Biochemist: The target is autophagy-related protein 8: MKSAFKSEFPFEKRKAESERIVQKFHNRIPVICERGGKSDIPDIDKRKYLVPGDLTVGQFVYVIRKRIKLPAEKAIFIFVNDTLPPTAALMSSIYQHHKDKDGFLYVSYSSENTFGGAGPLLEK

The starting design is a 73-residue minibinder: QETLEELMERLEKAADEKIKKEDADLKVIYPPLGMMSIPQMLRFLDNLAEEFPDNPKVQEIIEKMREALKELQ

In silico complex, binder last:
């Protein structure tokens, strides 16, 4: 929802970029992966990815964990359209159903398993 | 004799070199070797060969990996 990539680039430029990628790499999907909050999870150094369509969501999470060097005891969750996708689903299936109008799949990651989740309960 | 892991590292480096020249902000994701079956890895190699058809270094490494994977079947 609050994508820095979308804020930095106009729609037509983002759409042209995704179309160039898909035309050249028709067995891959173009993914924008960004941190979904200001939790204690490390930021990621790059946000634009070419992902094999036959990679599972779980395999993708494993790659993201390694890339941000997340300690083994820390949880990570990925979100697509503010929901947790099934770990066994193929990234190509997620792309087909959830790609943005600009042709990118937007993925966020967080240390919490609920988007905007509550730690201690707050009465506000 | 190179291991599959060493071949994969060389493959990633060769492909990334080409991609970085075209788009420094784009990162190619490679499947984790320990999480893929042999048929999945062979399919990955077939797709990569199509993506870099005019790169003889990439093609050579892919062929070596295909040979190594056939020995494991």
């Amino acid at each position: 929802m609050k994508s820095a990539f979308k804020s930095e680039f106009p729609f037509e430029k983002r759409k042209a970029e995704s179309e160039r990628i898909v035309q050249k790499f028709h067995n891959r999907i173009p993914v924008i992966c960004e941190r979904g909050g200001k939790s204690d999870i490390p930021d990621i150094d790059k946000r634009k990815y070419l992902v094999p369509g036959d990679l599972t969501v779980g395999q993708f999470v494993y790659v993201i964990r390694k890339r941000i060097k997340l300690p083994a005891e820390k949880a990570i969750f990925i979100f697509v359209n503010d929901t947790l996708p099934p770990t066994a689903a193929l990234m190509s299936s997620i792309y087909q159903h959830h790609k943005d109008k600009d042709g990118f799949l937007y993925v966020s990651y967080s240390s919490e398993n609920t988007f905007g989740g509550a730690g201690p309960l707050l009465e506000k | 004799q190179e291991t599959l892991e060493e071949l994969m590292e060389r493959l990633e480096k060769a492909a990334d070199e080409k991609i970085k020249k075209e788009d420094a902000d784009l990162k190619v994701i490679y499947p984790p070797l320990g999480m893929m079956s042999i048929p999945q890895m062979l399919r990955f190699l077939d797709n990569l060969a199509e993506e870099f058809p005019d790169n003889p270094k990439v093609q050579e490494i892919i062929e070596k990996m295909r040979e190594a994977l056939k020995e494991l079947q």

How does it sit?

Structural biologist: A binder loop runs along a target strand, pairing backbones at the target's Lys48 and Leu50. The binder's Leu26, Ile29 and Pro32 supply nonpolar contacts, while the flanking helices add salt bridges. All structures and binding effects here are computed, and would need confirming by experiment.

Biochemist: The first round gives the binder glutamate in place of Ile29 and glutamine in place of Glu51. What happens?

Structural biologist: It is predicted to bind far more weakly, with no reliable pose. Ile29 normally nestles among the target's Tyr49, Leu50, Val51, Pro52 and Val63, while Glu51 pairs with target Arg28. Burying a charge is probably costly, though either replacement could contribute.

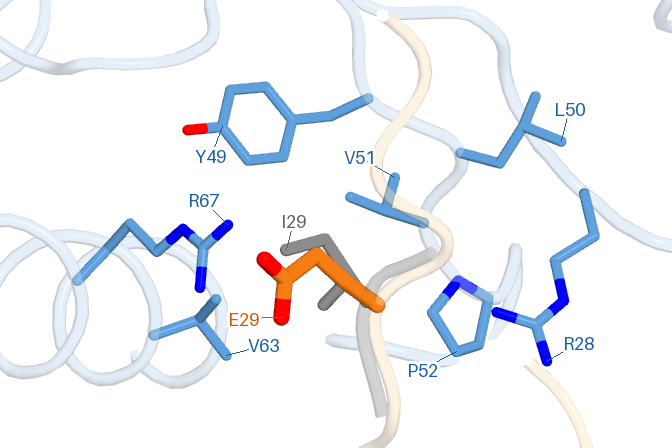
Glutamate (orange) in place of Ile29 (gray), with target residues including Tyr49, Leu50 and Val63 in blue. Throughout, dashed lines are the polar contacts of just the one model drawn; some don't hold up in repeat predictions, and the text doesn't count them.

Biochemist: And arginine in place of Ile29, with serine in place of Glu50?

Structural biologist: Binding is much less likely, by the model, and no dependable pose emerges. Glu50 only grazes the target, so I suspect Ile29's nonpolar site rejects either charge.

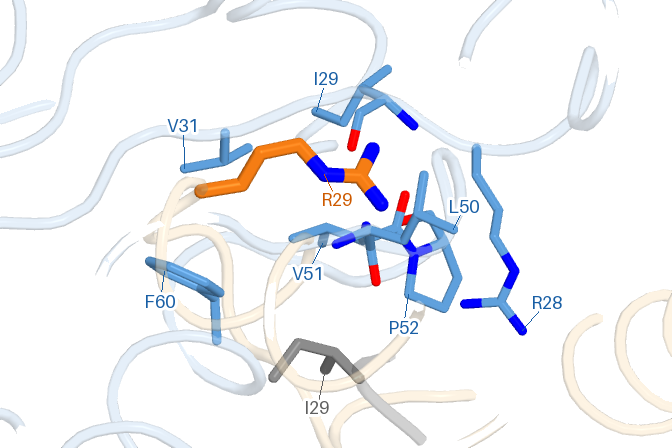
Arginine in place of Ile29, overlaid on the parent pose with target Leu50, Val51 and Phe60.

Biochemist: What about glutamate in place of Met35?

Structural biologist: That is predicted to impair binding. The backbone hydrogen bond to target Gln59 and contact with Tyr62 survive, but packing against Gln59 disappears. A short, charged side chain may cover this helix less well.

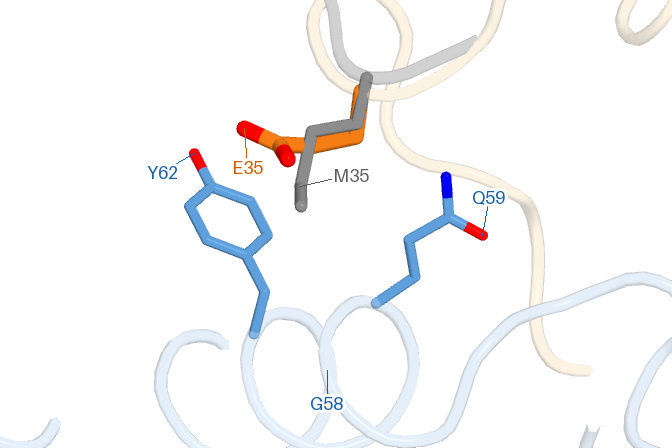
Glutamate in place of Met35, beside target Gln59 and Tyr62.

Biochemist: Tryptophan in place of both Leu26 and Pro32?

Structural biologist: The calculation strongly disfavors the pair and cannot place the binder confidently. Leu26 ordinarily lies against target residues 48 to 50, and Pro32 against target Tyr62 and Val63. One or both sites may lack room for so large a ring.

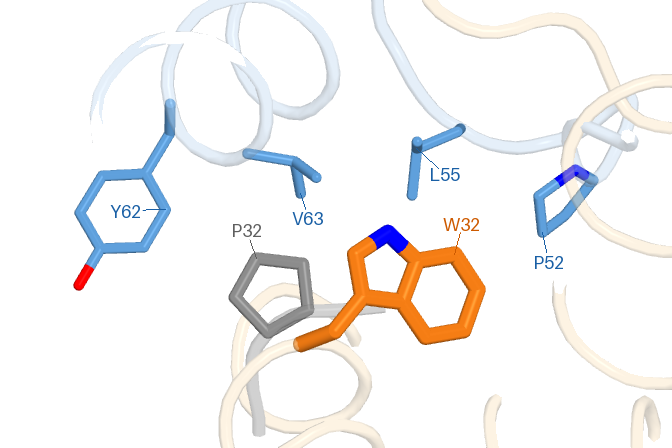
Tryptophan in place of Pro32, overlaid on the parent pose with target Tyr62 and Val63.

Biochemist: Tryptophan in place of Asp25, with leucine in place of Glu51?

Structural biologist: This is expected to be a much weaker binder. Position 25 stays peripheral. Leucine still meets target Phe25 but cannot form the salt bridge with Arg28, and the binder's Asn47 loses target Asn27. Those polar losses plausibly outweigh contacts gained elsewhere, although the replacements aren't separated.

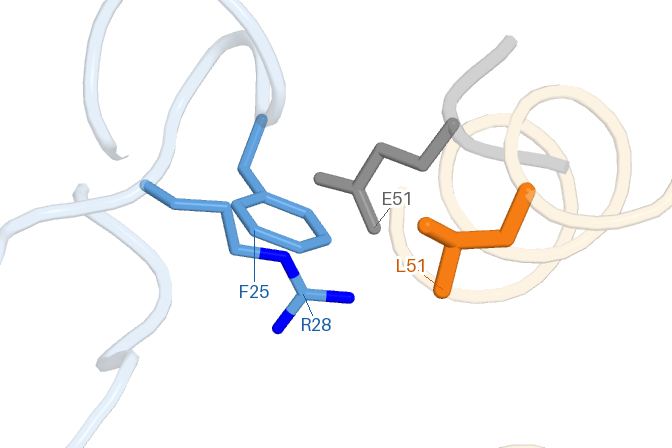
Leucine in place of Glu51, beside target Phe25 and Arg28.

Biochemist: Alanine in place of Asp23, and glutamine in place of Met35?

Structural biologist: Predicted binding is about the same. Alanine gives up salt bridges to target Arg20 and Lys48, but also removes a negative charge near target Glu17. Glutamine loses methionine's packing on target Gln59, while the binder's Gln40 gains hydrogen bonds. These changes may cancel.

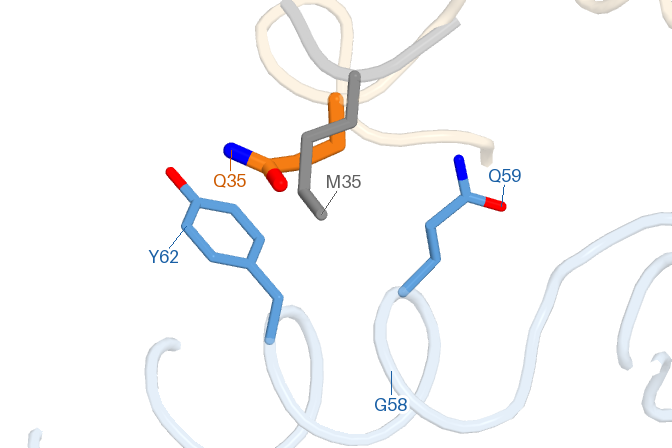
Glutamine in place of Met35, beside target Gln59 and Tyr62.

Biochemist: How does valine in place of Lys27 fare?

Structural biologist: The calculation has no real preference. Valine keeps the backbone pairing with target Lys48 and Leu50, which doesn't require lysine. Removing a positive charge beside target Arg67 may help, but the binder's Asp23 loses its bridge to Lys48.

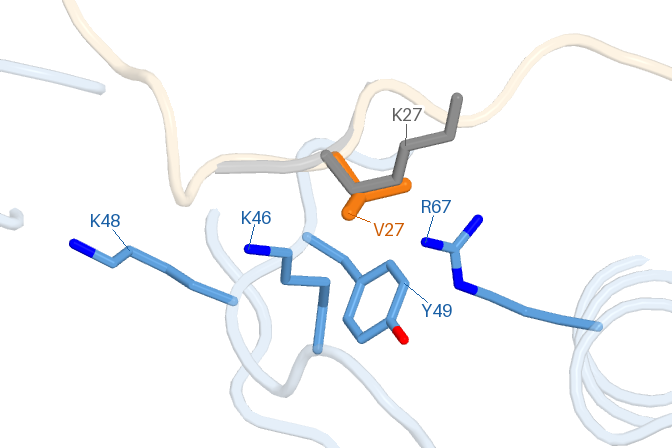
Valine in place of Lys27, with target Lys46, Tyr49 and Arg67.

Biochemist: And valine in place of Leu26?

Structural biologist: It is predicted to bind more weakly. Valine still touches target Lys48 and Leu50 but no longer Tyr49, and nearby salt bridges rearrange. Leucine's extra reach seems useful.

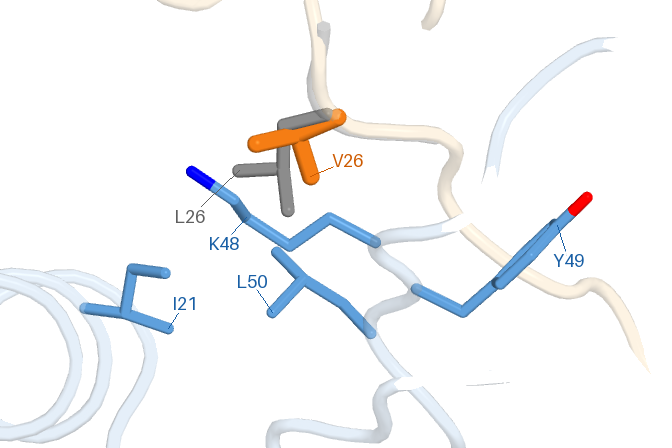
Valine in place of Leu26, with target Lys48, Tyr49 and Leu50.

Biochemist: Histidine in place of Ile29, alone?

Structural biologist: That is far less likely to bind, by the model, and has no trustworthy pose. This isolates position 29: the patch around target Tyr49, Pro52 and Val63 apparently suits an aliphatic side chain much better than a polar ring.

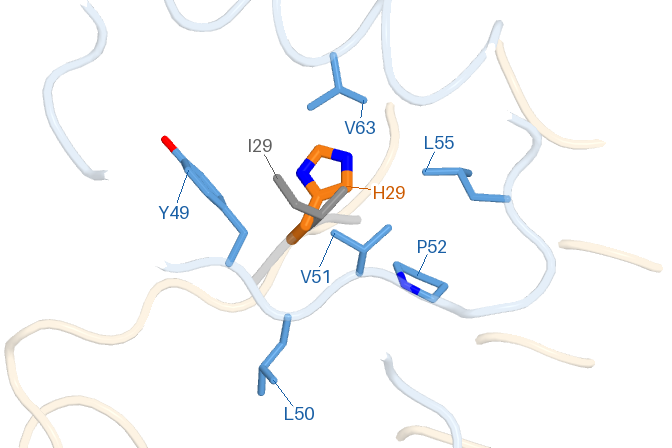
Histidine in place of Ile29, with target Tyr49, Pro52 and Val63.

Biochemist: Isoleucine in place of Pro31, plus tyrosine in place of Met35?

Structural biologist: Together they are predicted to impair binding severely. Position 31 loses its faint touch on target Leu55, and tyrosine packs against target Tyr62 but not Gln59. The binder shifts, and its Ile29 trades target Leu50 and Val51 for Phe60. Proline's rigidity may have held the loop in shape.

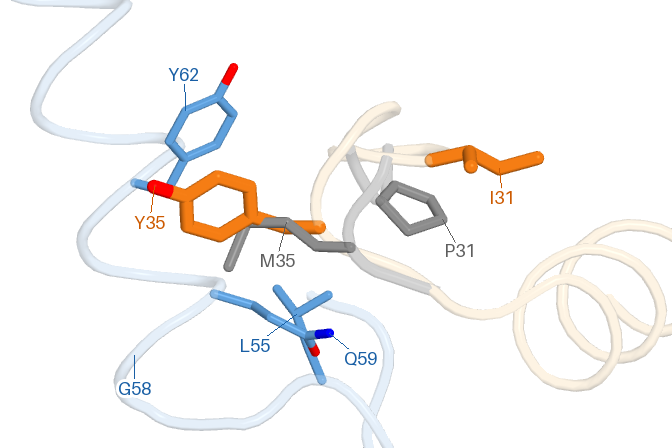
Isoleucine and tyrosine in place of Pro31 and Met35, with target Leu55, Gln59 and Tyr62.

Biochemist: Isoleucine in place of Lys27, and lysine in place of Arg43?

Structural biologist: Expected binding hardly moves. Isoleucine, like valine, preserves the backbone pairing and adds contact with target Lys46. Lysine loses arginine's salt bridge to target Asp54, so that bridge is either dispensable or compensated.

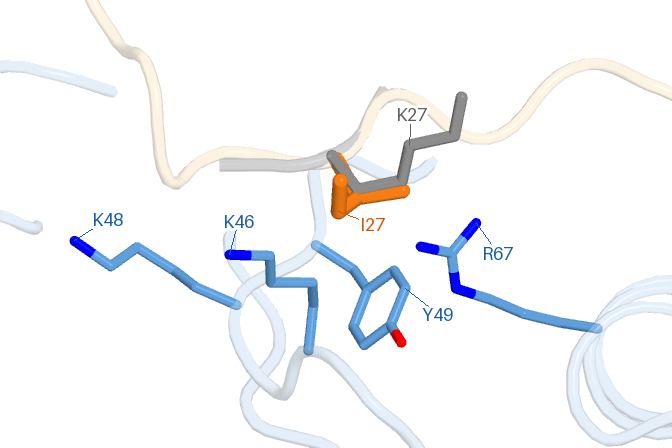
Isoleucine in place of Lys27, with target Lys46, Tyr49 and Arg67.

Biochemist: Arginine in place of Glu22, with alanine in place of Asp25?

Structural biologist: The pair is heavily disfavored by the calculation, leaving the pose uncertain. In the parent sequence, Glu22 pairs with target Lys24, and Asp25 lies near target Lys46 and Lys48. Making this stretch more positive probably suits that basic surface poorly.

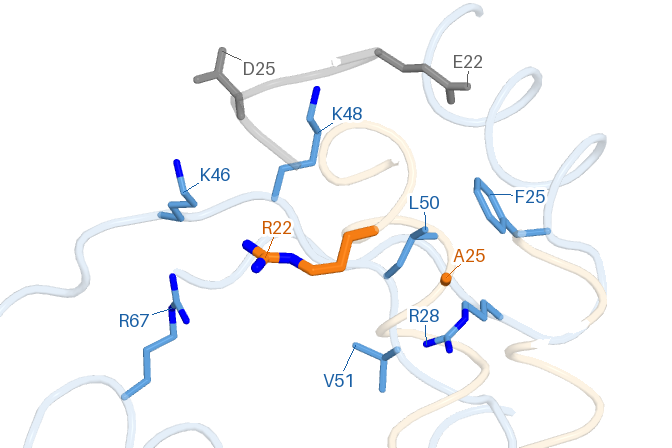
Arginine and alanine in place of Glu22 and Asp25, overlaid on the parent pose with target Phe25, Lys46 and Lys48.

Biochemist: Arginine in place of Glu50?

Structural biologist: Modelled binding is essentially unchanged, despite added contacts elsewhere. Either side chain merely brushes target Asn27, so charge seems unimportant here. The starting design remains the parent sequence.

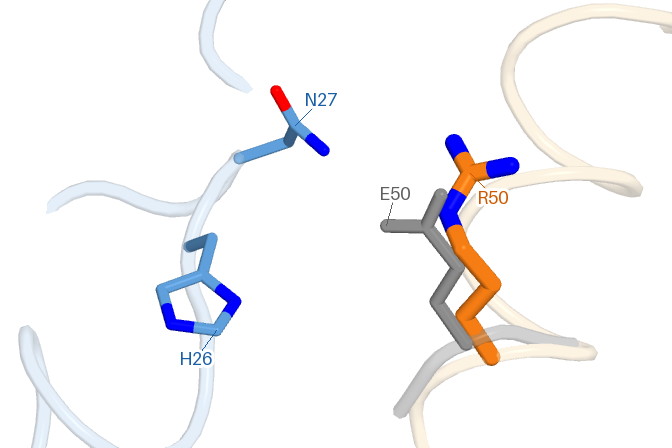
Arginine in place of Glu50, near target His26 and Asn27.

Biochemist: Phenylalanine in place of Asp23, and arginine in place of Met35?

Structural biologist: This is predicted to bind more tightly, and becomes the parent sequence. Aspartate's salt bridges give way to a ring lying against target Arg20, Ile21, Lys24 and Phe25, and the binder's Leu26 now reaches Ile21 too. Arginine keeps the backbone bond to target Gln59 and contact with Tyr62. The new nonpolar packing is a plausible cause, but neither replacement appears alone.

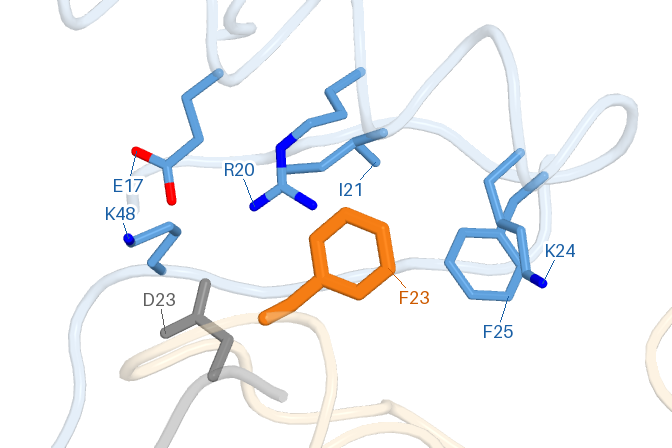
Phenylalanine in place of Asp23, with target Arg20, Ile21, Lys24 and Phe25.

Biochemist: Valine in place of Met36?

Structural biologist: The calculation favors it, so it is carried forward. Methionine only skims target Leu55 and Gln59, whereas valine rests against Gln59. The binder's Pro31 and Phe44 also gain contact with target Pro52 and Arg28, respectively, suggesting the smaller residue allows closer seating.

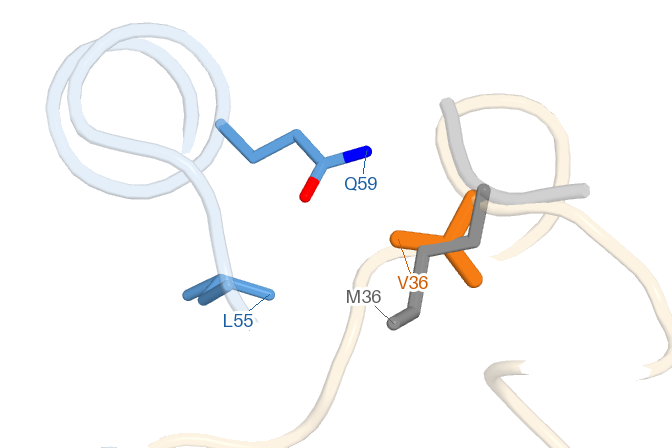
Valine in place of Met36, beside target Leu55 and Gln59.

Biochemist: Glutamate in place of Lys27, with histidine in place of Asn47?

Structural biologist: That is expected to be a stronger binder, and both join the parent sequence. Glutamate keeps the backbone pairing and turns a like-charge encounter with target Arg67 into a salt bridge. Histidine still touches target Asn27 but loses the hydrogen bond. The charge reversal seems the likelier explanation, though it isn't isolated.

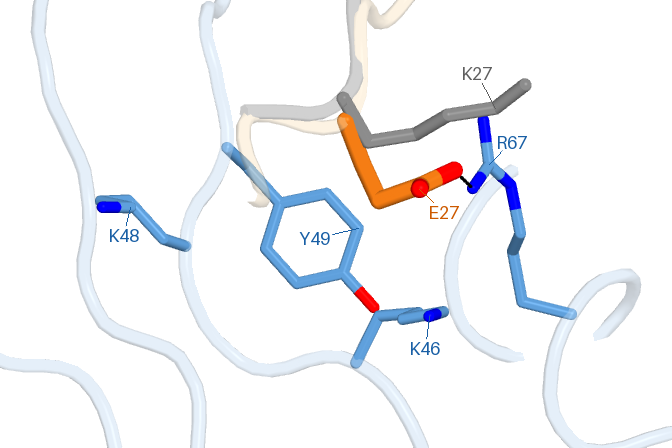
Glutamate in place of Lys27, with target Lys46, Tyr49 and Arg67.

Biochemist: Isoleucine in place of Leu26, and leucine in place of Val28?

Structural biologist: Predicted binding stays level, so neither is kept. Isoleucine loses target Tyr49, as valine did, while the new leucine gains packing against target Arg28 and Leu50 but drops a backbone bond to Arg67. The trades may balance.

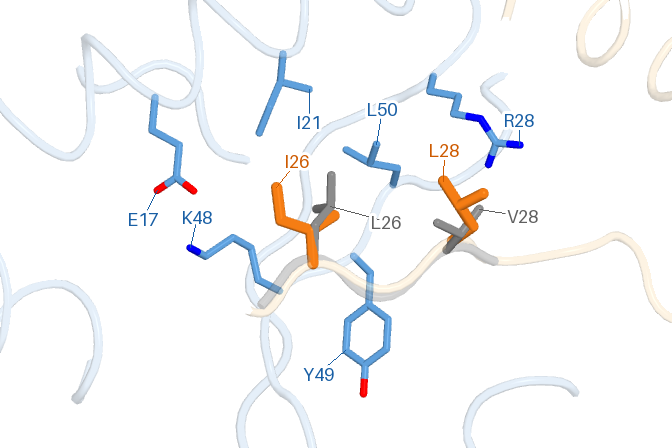
Isoleucine and leucine in place of Leu26 and Val28, with target Arg28, Tyr49 and Leu50.

Biochemist: Which design comes out best overall?

Structural biologist: The one carrying Phe23, Glu27, Arg35, Val36 and His47. It is predicted to bind far more tightly than the start, with a confidently modelled interface: QETLEELMERLEKAADEKIKKEFADLEVIYPPLGRVSIPQMLRFLDHLAEEFPDNPKVQEIIEKMREALKELQ

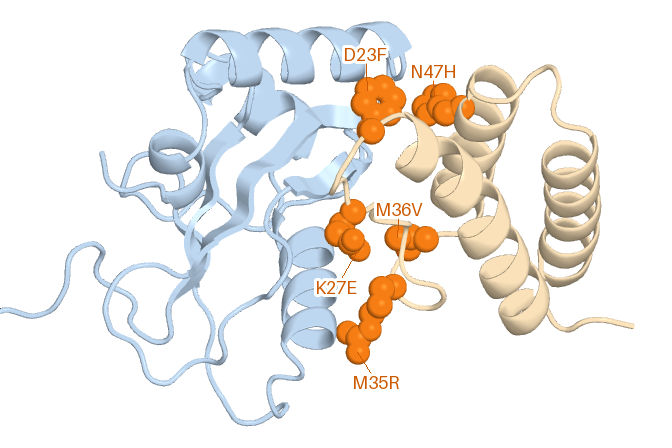
The final complex, target pale blue and binder pale orange, with changed side chains as orange spheres.

Biochemist: So what does this target want?

Structural biologist: The predictions favor a loop paired with the target's strand, anchored by aliphatic Ile29, with Leu26 long enough to reach target Tyr49 and with Pro31 and Pro32 retained. They favor compact valine at binder position 36 and, on evidence from paired replacements, an aromatic ring at 23, an acid at 27 facing target Arg67, and Glu51 facing target Arg28. Binder position 50 looks permissive.

They disfavor polar or charged residues at 29, valine at 26 and glutamate at 35. Also avoid tryptophans at 26 and 32 together, or making 22 and 25 jointly more positive beside the target's lysines.